Nanobody design against a bacterial PqqD family protein

The target was a PqqD family protein from bacteria, with this sequence: MENKRNPMRKQDLVWREVDGEVVILTSDNKLMHVLNDVGSRIWTLLDGEHDLAAIAAIISTEYGEAEDTIKKDLVEHLEKLRQLNLLEE

The starting nanobody, numbered sequentially along its chain, was: QVQLVESGGGLVQAGGSLRLSCAASGRTSSIDAMGWFRQAQGKEREFVATIDRGGAIRYYTNSVKGRFTISRDDATNTVYLQMNSLKPEDTAIYYCAAKDDDIWPYPYLEEKYDYWGQGTQVTVSS

Structure prediction before any mutation:
Amino acid sequence: MENKRNPMRKQDLVWREVDGEVVILTSDNKLMHVLNDVGSRIWTLLDGEHDLAAIAAIISTEYGEAEDTIKKDLVEHLEKLRQLNLLEE
Amino acid sequence: QVQLVESGGGLVQAGGSLRLSCAASGRTSSIDAMGWFRQAQGKEREFVATIDRGGAIRYYTNSVKGRFTISRDDATNTVYLQMNSLKPEDTAIYYCAAKDDDIWPYPYLEEKYDYWGQGTQVTVSS
């Protein structure tokens, strides 16, 4: 069975919101990642309690974009975060 | 076949600001990441900042935290570095760099970048 967990940001990250944008420091403190406003809202929803469809629906409602478009962009965005080692498996 | 041209360097007093620009030309449709590295005299070139296509994620080395802002105009394939609260230690040649595809996850490794500009000198006097 291929289990897909709800996406969740890594628990050991230090991050905060500054002027509407999420700023993330890696545990080695070498890089600062800054997400734009939509990416920051997505980041706050990466709590392990929302699946991809739920996140897309929330973003669609809040930003007025078509849910299918947001799902596609969300998959791409999450893959970027995963490659940056910012997501739990 | 992408060319990168930096501008906006110069001499500024500590605490001052400069805005660097880097315009990409040529076959720019495949460019994903654009960013900045710098090289101080006698030191190795180091990562400063990079921005992905569309500006969703920006990456900064920790030493420029809160002082530098990278931005991008995808319509003109131009990347900018707004440098505020400049310090003498920011003195360096600043190089624009670009990556041809969307390969992750090491934006700080200069060997991942496909194209480089000629550099622009930034000098911060005390």

Every structure here was computed, and every verdict on binding came from a prediction about the interface, not a measurement.

Round 1 made two swaps in the nanobody's CDR2 loop, aspartate 52 to serine and isoleucine 57 to lysine. Asp52 had formed a salt bridge with the target's Lys80, while Ile57 had rested against the target's Leu35, His77 and Lys80. The pair was predicted to be deleterious, so the starting design remained the incumbent, the best so far. No reliable pose emerged. Removing a negative charge and adding a positive one near the target's lysine probably hurt, though the two effects could not be separated.

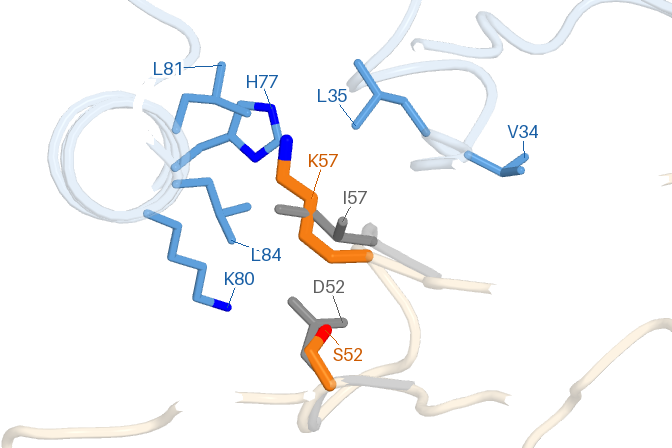
Ser52 and Lys57 overlaid on the incumbent's pose near the target's Leu35, His77 and Lys80, with old side chains gray, new ones orange and target residues blue. The close-ups each come from a single predicted structure, whose polar contacts are dashed; the discussion ignores those that don't recur across predictions.

Round 2 changed arginine 58 to lysine, also in CDR2. The arginine had made a salt bridge with the target's Glu21, and had both leaned on its Val34 and joined it through a backbone hydrogen bond. The variant was predicted to bind more weakly, and could not be placed with confidence. Positive charge alone apparently fell short, perhaps because lysine lacks arginine's reach and broad hydrogen-bonding tip.

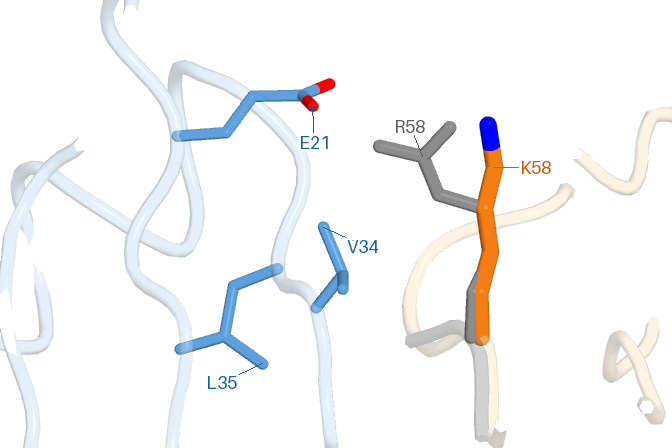
Arginine 58 to lysine, beside the target's Glu21, Val34 and Leu35.

Round 3 took arginine 58 to alanine, at the same contact with the target's Glu21 and Val34. This was a predicted loss, with no dependable pose. A methyl group could presumably neither pair with the glutamate nor cover the valine.

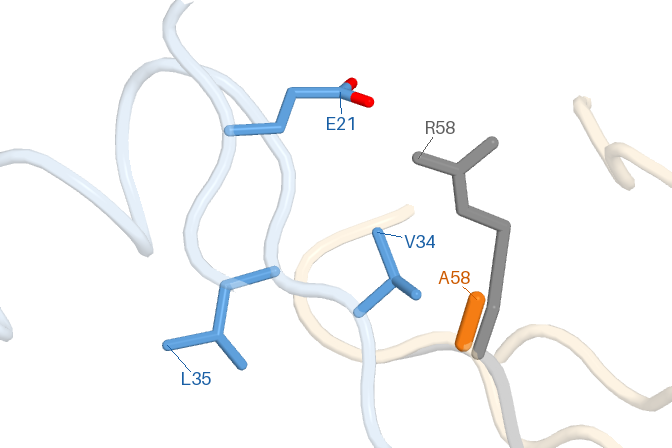
Arginine 58 to alanine, with the target's Glu21, Val34 and Leu35.

Round 4 moved to CDR3, with aspartate 102 to serine and proline 105 to alanine. Asp102 had no consistent partner, and Pro105 had sat against the target's Gln83. The variant outperformed the starting design in silico and became the incumbent. Both new residues only grazed Gln83, but the nanobody's Trp104 gained a backbone hydrogen bond to it, and both Trp104 and Pro107 now pressed on the target's Leu84. The loop may have settled better against that helix, although neither swap could be credited alone.

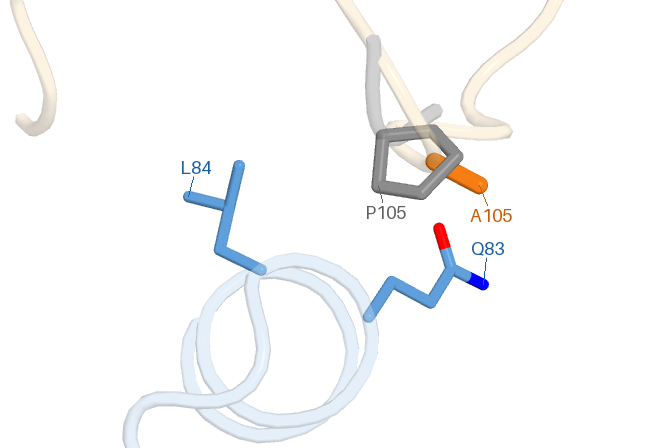
Proline 105 to alanine, near the target's Gln83 and Leu84.

Round 5 paired isoleucine 103 to glycine with lysine 112 to glutamate, both in CDR3. Ile103 had just brushed the target's Gln83, and Lys112 had no lasting contact. Together they were predicted to be harmful. Gly103 still brushed Gln83 and Glu112 found no partner, so the contacts offered no explanation.

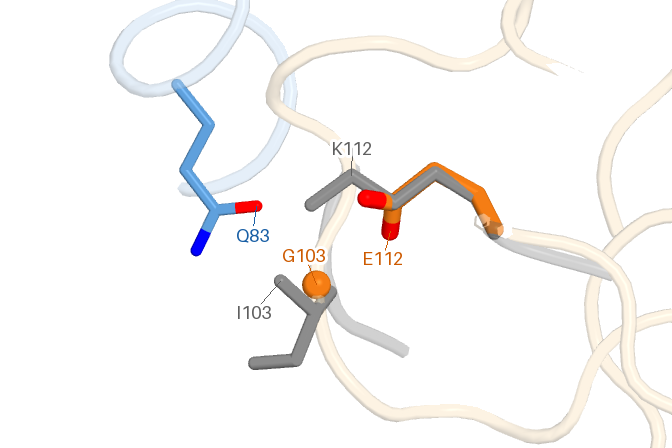
Isoleucine 103 to glycine and lysine 112 to glutamate, with the target's Gln83.

Round 6 combined arginine 58 to proline with serine 102 to glycine. The arginine had held the target's Glu21 and Val34, whereas the serine had only skimmed its Gln83. The result was a large predicted loss, without a credible pose. Proline has no charge and no backbone amide hydrogen, which made it the likelier cause, but the glycine may have contributed.

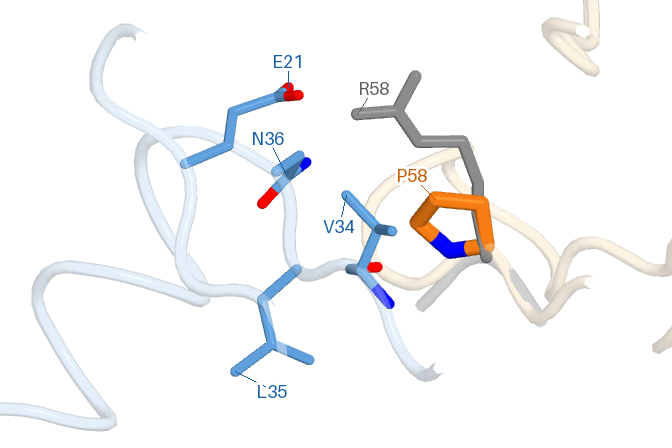
Arginine 58 to proline, overlaid on the incumbent's pose by the target's Glu21 and Val34.

Round 7 tried aspartate 52 to serine with arginine 58 to leucine. The old residues had formed salt bridges with the target's Lys80 and Glu21, respectively. This variant was predicted to bind far more weakly, and its placement was uncertain. Neutral side chains could supply neither charge pair, a plausible reason for the drop.

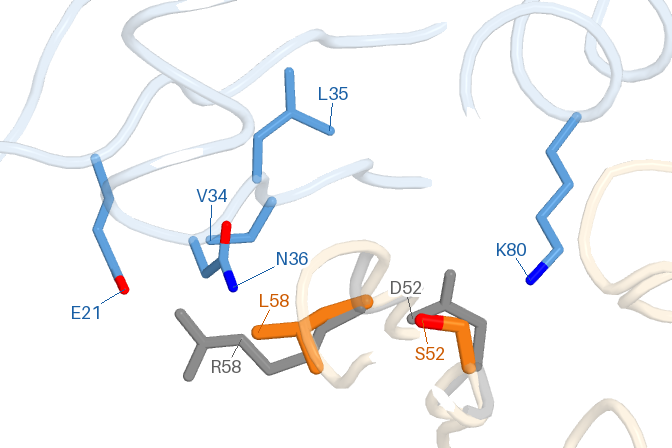
Ser52 and Leu58 overlaid on the incumbent's pose, with the target's Glu21, Val34 and Lys80.

Round 8 swapped glycine 54 to arginine in CDR2 and isoleucine 103 to asparagine in CDR3. The old residues had lain at the fringe, lightly touching the target's Asn36 and Gln83, respectively. The pair was predicted to be neutral, and the incumbent stayed. Arg54 reached the target's Asp73 for a new salt bridge, while Asn103 kept the faint contact with Gln83. Water may have weakened a bridge at the rim, or the two swaps may have offset each other.

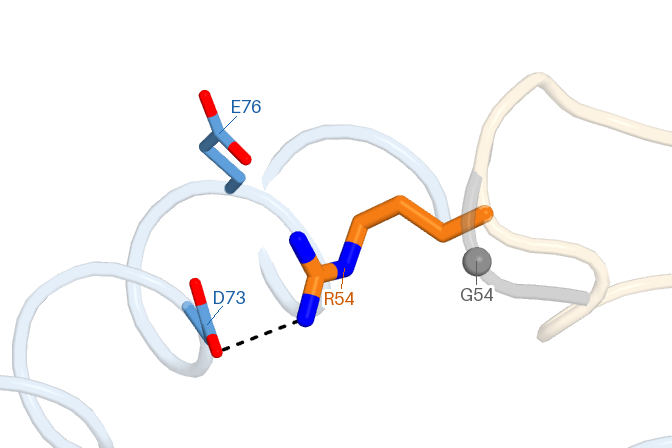
Glycine 54 to arginine, with the target's Asp73 and Glu76.

Round 9 changed glycine 54 to alanine and glycine 55 to arginine. Both CDR2 glycines had made only glancing contact with the target's Asn36. The variant underperformed badly in silico and gave no trustworthy pose. Since position 54 had accepted arginine, suspicion fell on position 55, where the turn may have needed glycine's backbone freedom.

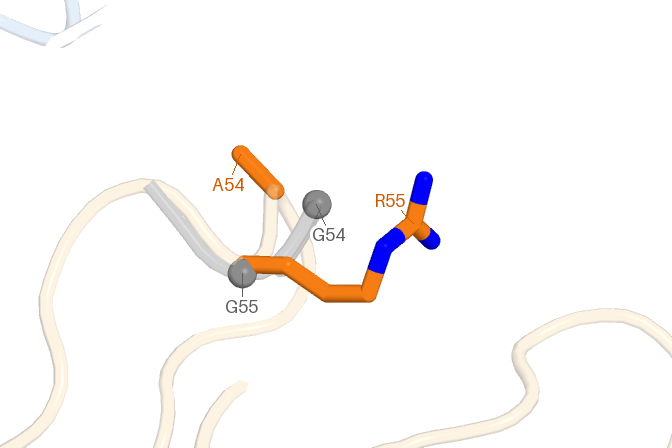
Glycine 54 to alanine and glycine 55 to arginine, with no target residue near enough to draw.

Round 10 put glycine 55 to leucine together with serine 102 to alanine. The glycine had grazed the target's Asn36, and the serine its Gln83. These swaps were predicted to be strongly deleterious, and left the pose unresolved. A side chain at 55 may again have strained or crowded the turn, though that position was never changed alone.

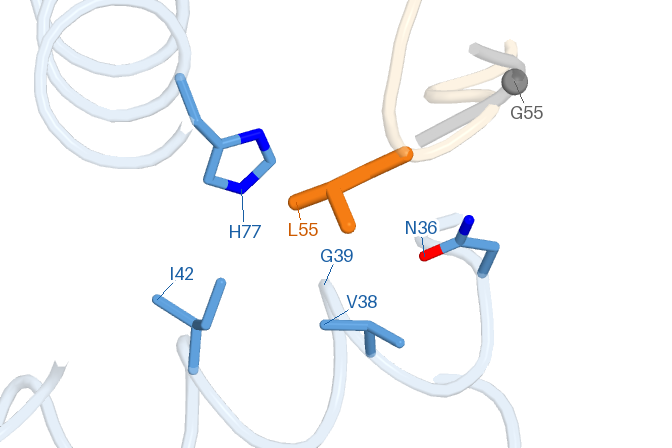
Glycine 55 to leucine, overlaid on the incumbent's pose near the target's Asn36, Gly39 and His77.

Round 11 changed tryptophan 104 to phenylalanine in CDR3. The tryptophan had lain against the target's Lys80 and Leu84, with a backbone hydrogen bond to its Gln83. A large predicted loss followed, and no convincing pose. The smaller ring probably could not span the same stretch of helix.

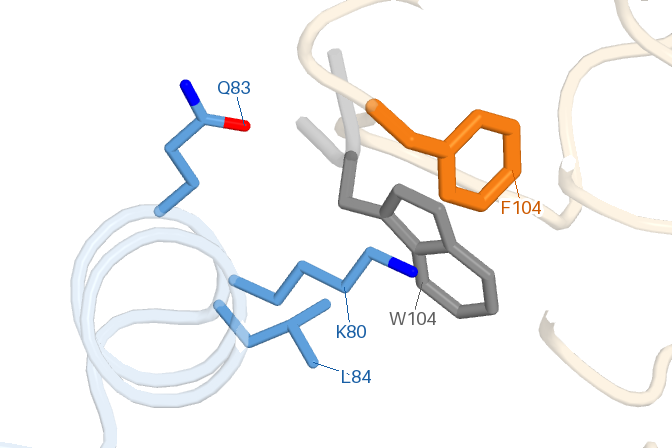
Tryptophan 104 to phenylalanine, with the target's Lys80, Gln83 and Leu84.

Round 12 tested arginine 58 to tyrosine and proline 107 to tyrosine. Arg58 had engaged the target's Glu21 and Val34, and Pro107, in CDR3, had rested on its Leu84. The combination was predicted to be very harmful, with no reliable placement. Losing the arginine's charge pair was a likely factor, and a bulky ring at 107 may also have disturbed the loop.

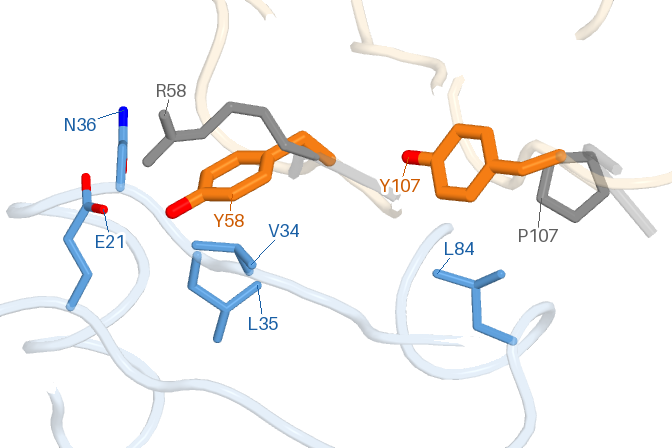
Tyr58 and Tyr107 overlaid on the incumbent's pose, with the target's Glu21, Val34 and Leu84.

Round 13 made lysine 112 to glutamate on its own, where the lysine had no regular contact with the target. The variant underperformed the incumbent in silico. The glutamate had no steady partner either, so any effect was presumably indirect, through loop shape or overall charge. This swap could therefore have accounted for the predicted loss in round 5.

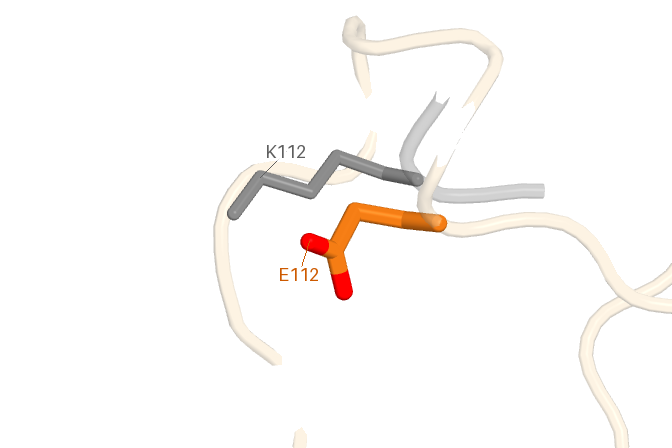
Lysine 112 to glutamate, with no target residue within drawing range.

Round 14 changed leucine 109 to serine, at another CDR3 position without a persistent target contact. This was a large predicted gain, and the variant became the incumbent. Ser109 made no steady contact itself, but the interface shifted. The nanobody's Trp104 now packed against the target's Gln83 instead of hydrogen bonding to it, and its Tyr106 settled on the target's Leu84. Meanwhile, the nanobody's Ile57 left Leu84, and its Asp32 lost a salt bridge with the target's Lys80. A small polar residue may have let CDR3 present its aromatic rings better.

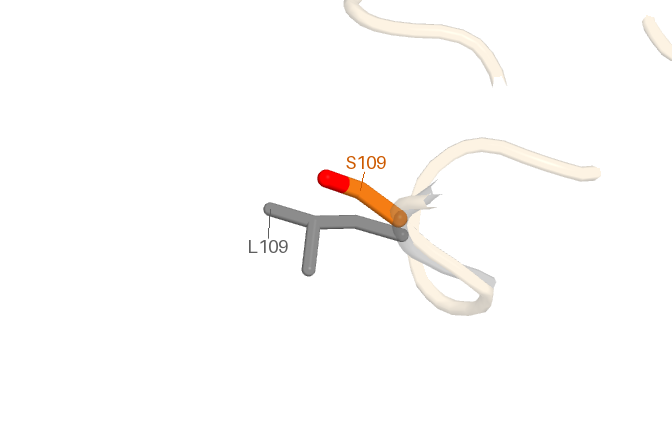
Leucine 109 to serine, with no target residue close enough to show.

Round 15 took tyrosine 59 to phenylalanine in CDR2. The tyrosine had nestled against the target's His33 and Leu84. The variant was predicted to bind much more weakly and could not be positioned confidently. Only a hydroxyl had gone, suggesting that it mattered, although the contacts showed no hydrogen bond to explain why.

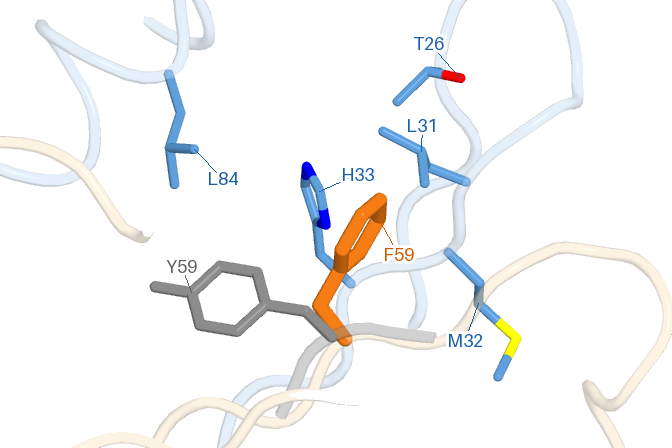
Tyrosine 59 to phenylalanine, overlaid on the incumbent's pose by the target's Leu31, His33 and Leu84.

Round 16 changed tyrosine 108 to leucine in CDR3, where the ring had covered the target's Leu31. The swap was predicted to be highly deleterious, and no firm pose was found. Hydrophobicity alone seemed insufficient, so the tyrosine's shape, its hydroxyl or both probably counted.

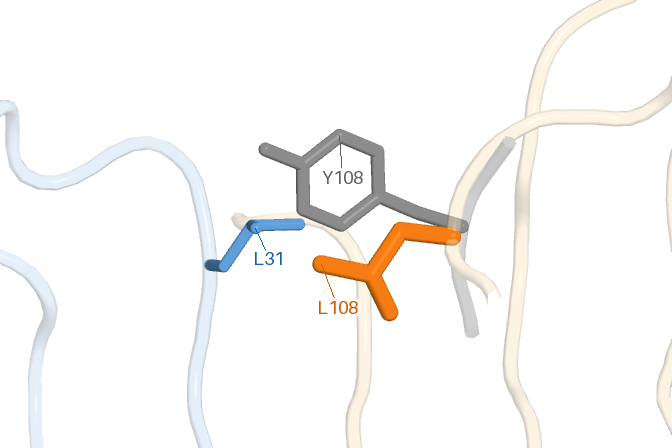
Tyrosine 108 to leucine, overlaid on the incumbent's pose beside the target's Leu31.

Round 17 joined arginine 58 to proline with tyrosine 108 to phenylalanine. The arginine had gripped the target's Glu21 and Val34, and the tyrosine had lain on its Leu31. The variant underperformed by a wide margin in silico, with an uncertain pose. Because every replacement of Arg58 had come with a predicted loss, this said little about phenylalanine at 108.

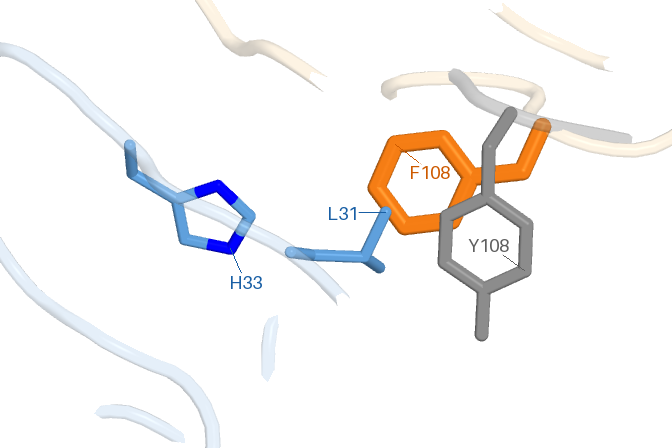
Tyrosine 108 to phenylalanine, overlaid on the incumbent's pose with the target's Leu31 and His33.

Round 18 changed alanine 56 to methionine in CDR2. The alanine had shared a backbone hydrogen bond with the target's Asn36. The swap was predicted to be harmless but no real help, and was not kept. Met56 preserved the bond and added packing against the target's Asn36, Gly39 and His77. The cost of ordering a flexible side chain may have cancelled that benefit.

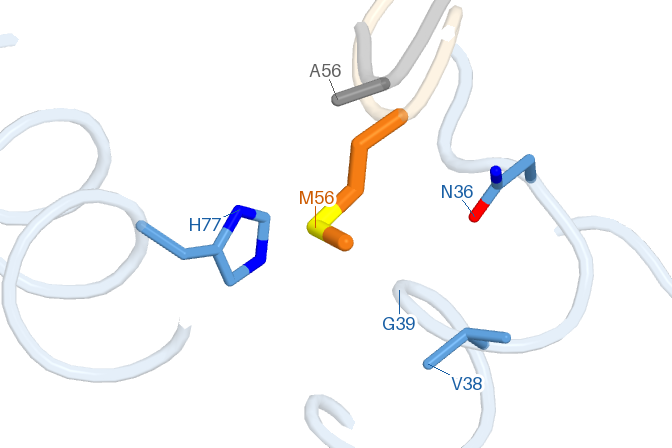
Alanine 56 to methionine, with the target's Asn36, Gly39 and His77.

Round 19 made aspartate 52 to serine alone, at the salt bridge with the target's Lys80. It brought a large predicted loss and no dependable pose. A short, neutral side chain apparently could not replace that charge pair, which also fitted rounds 1 and 7.

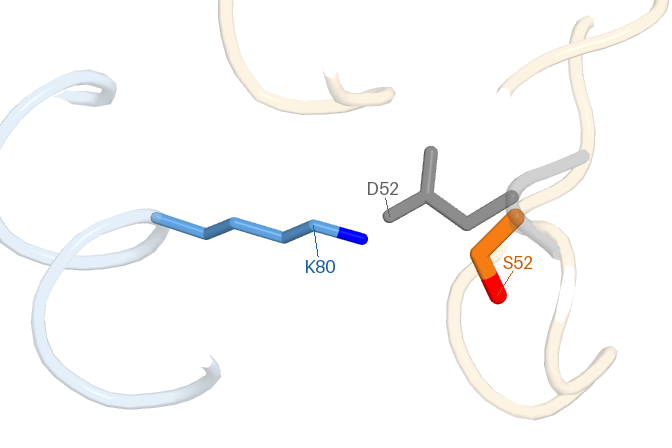
Aspartate 52 to serine, overlaid on the incumbent's pose near the target's Lys80.

The best design overall came from round 14, carrying aspartate 102 to serine, proline 105 to alanine and leucine 109 to serine. It had a confidently modelled interface and far outperformed the starting nanobody in silico. Its sequence was: QVQLVESGGGLVQAGGSLRLSCAASGRTSSIDAMGWFRQAQGKEREFVATIDRGGAIRYYTNSVKGRFTISRDDATNTVYLQMNSLKPEDTAIYYCAAKDDSIWAYPYSEEKYDYWGQGTQVTVSS

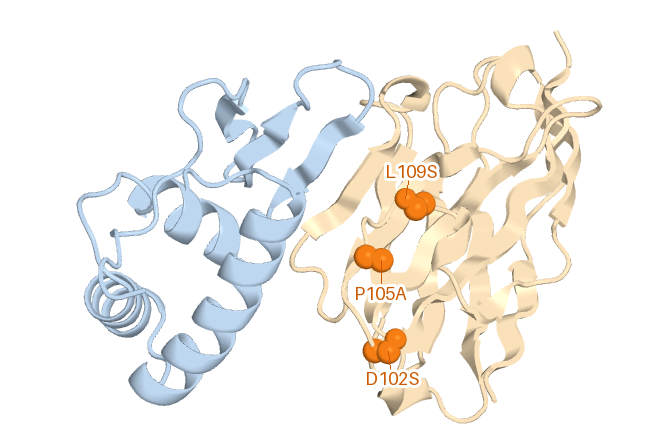
The final complex, with the target pale blue, the nanobody pale orange and side chains that differ from the start as orange spheres.

For this target, the predictions favored a nanobody that followed its strand and adjoining loops. Backbone hydrogen bonds tied the nanobody's Ala56, Arg58, Tyr60 and Asn62 to the target's Asn36, Val34, Met32 and Lys30, respectively. The nanobody's Ile57 packed on the target's Leu35 and His77, and its framework Phe47 on the target's Leu31, although neither was tested alone.

The favored side chains were aspartate at 52 for the target's Lys80, arginine at 58 for its Glu21, tyrosine at 59 for its His33 and Leu84, tryptophan at 104 along its helix from Lys80 to Leu84, and tyrosine at 108 over its Leu31. The predicted gains came from smaller residues in CDR3, at 109 and jointly at 102 and 105, which seemed to help their neighbors reach that helix.

The predictions argued against removing either charge pair, trimming those aromatic side chains, placing glutamate at 112 and, less certainly, replacing glycine at 55. Even lysine for arginine or phenylalanine for tyrosine could bring a predicted loss, while extra contacts from positions 54 and 56 came with no clear predicted gain.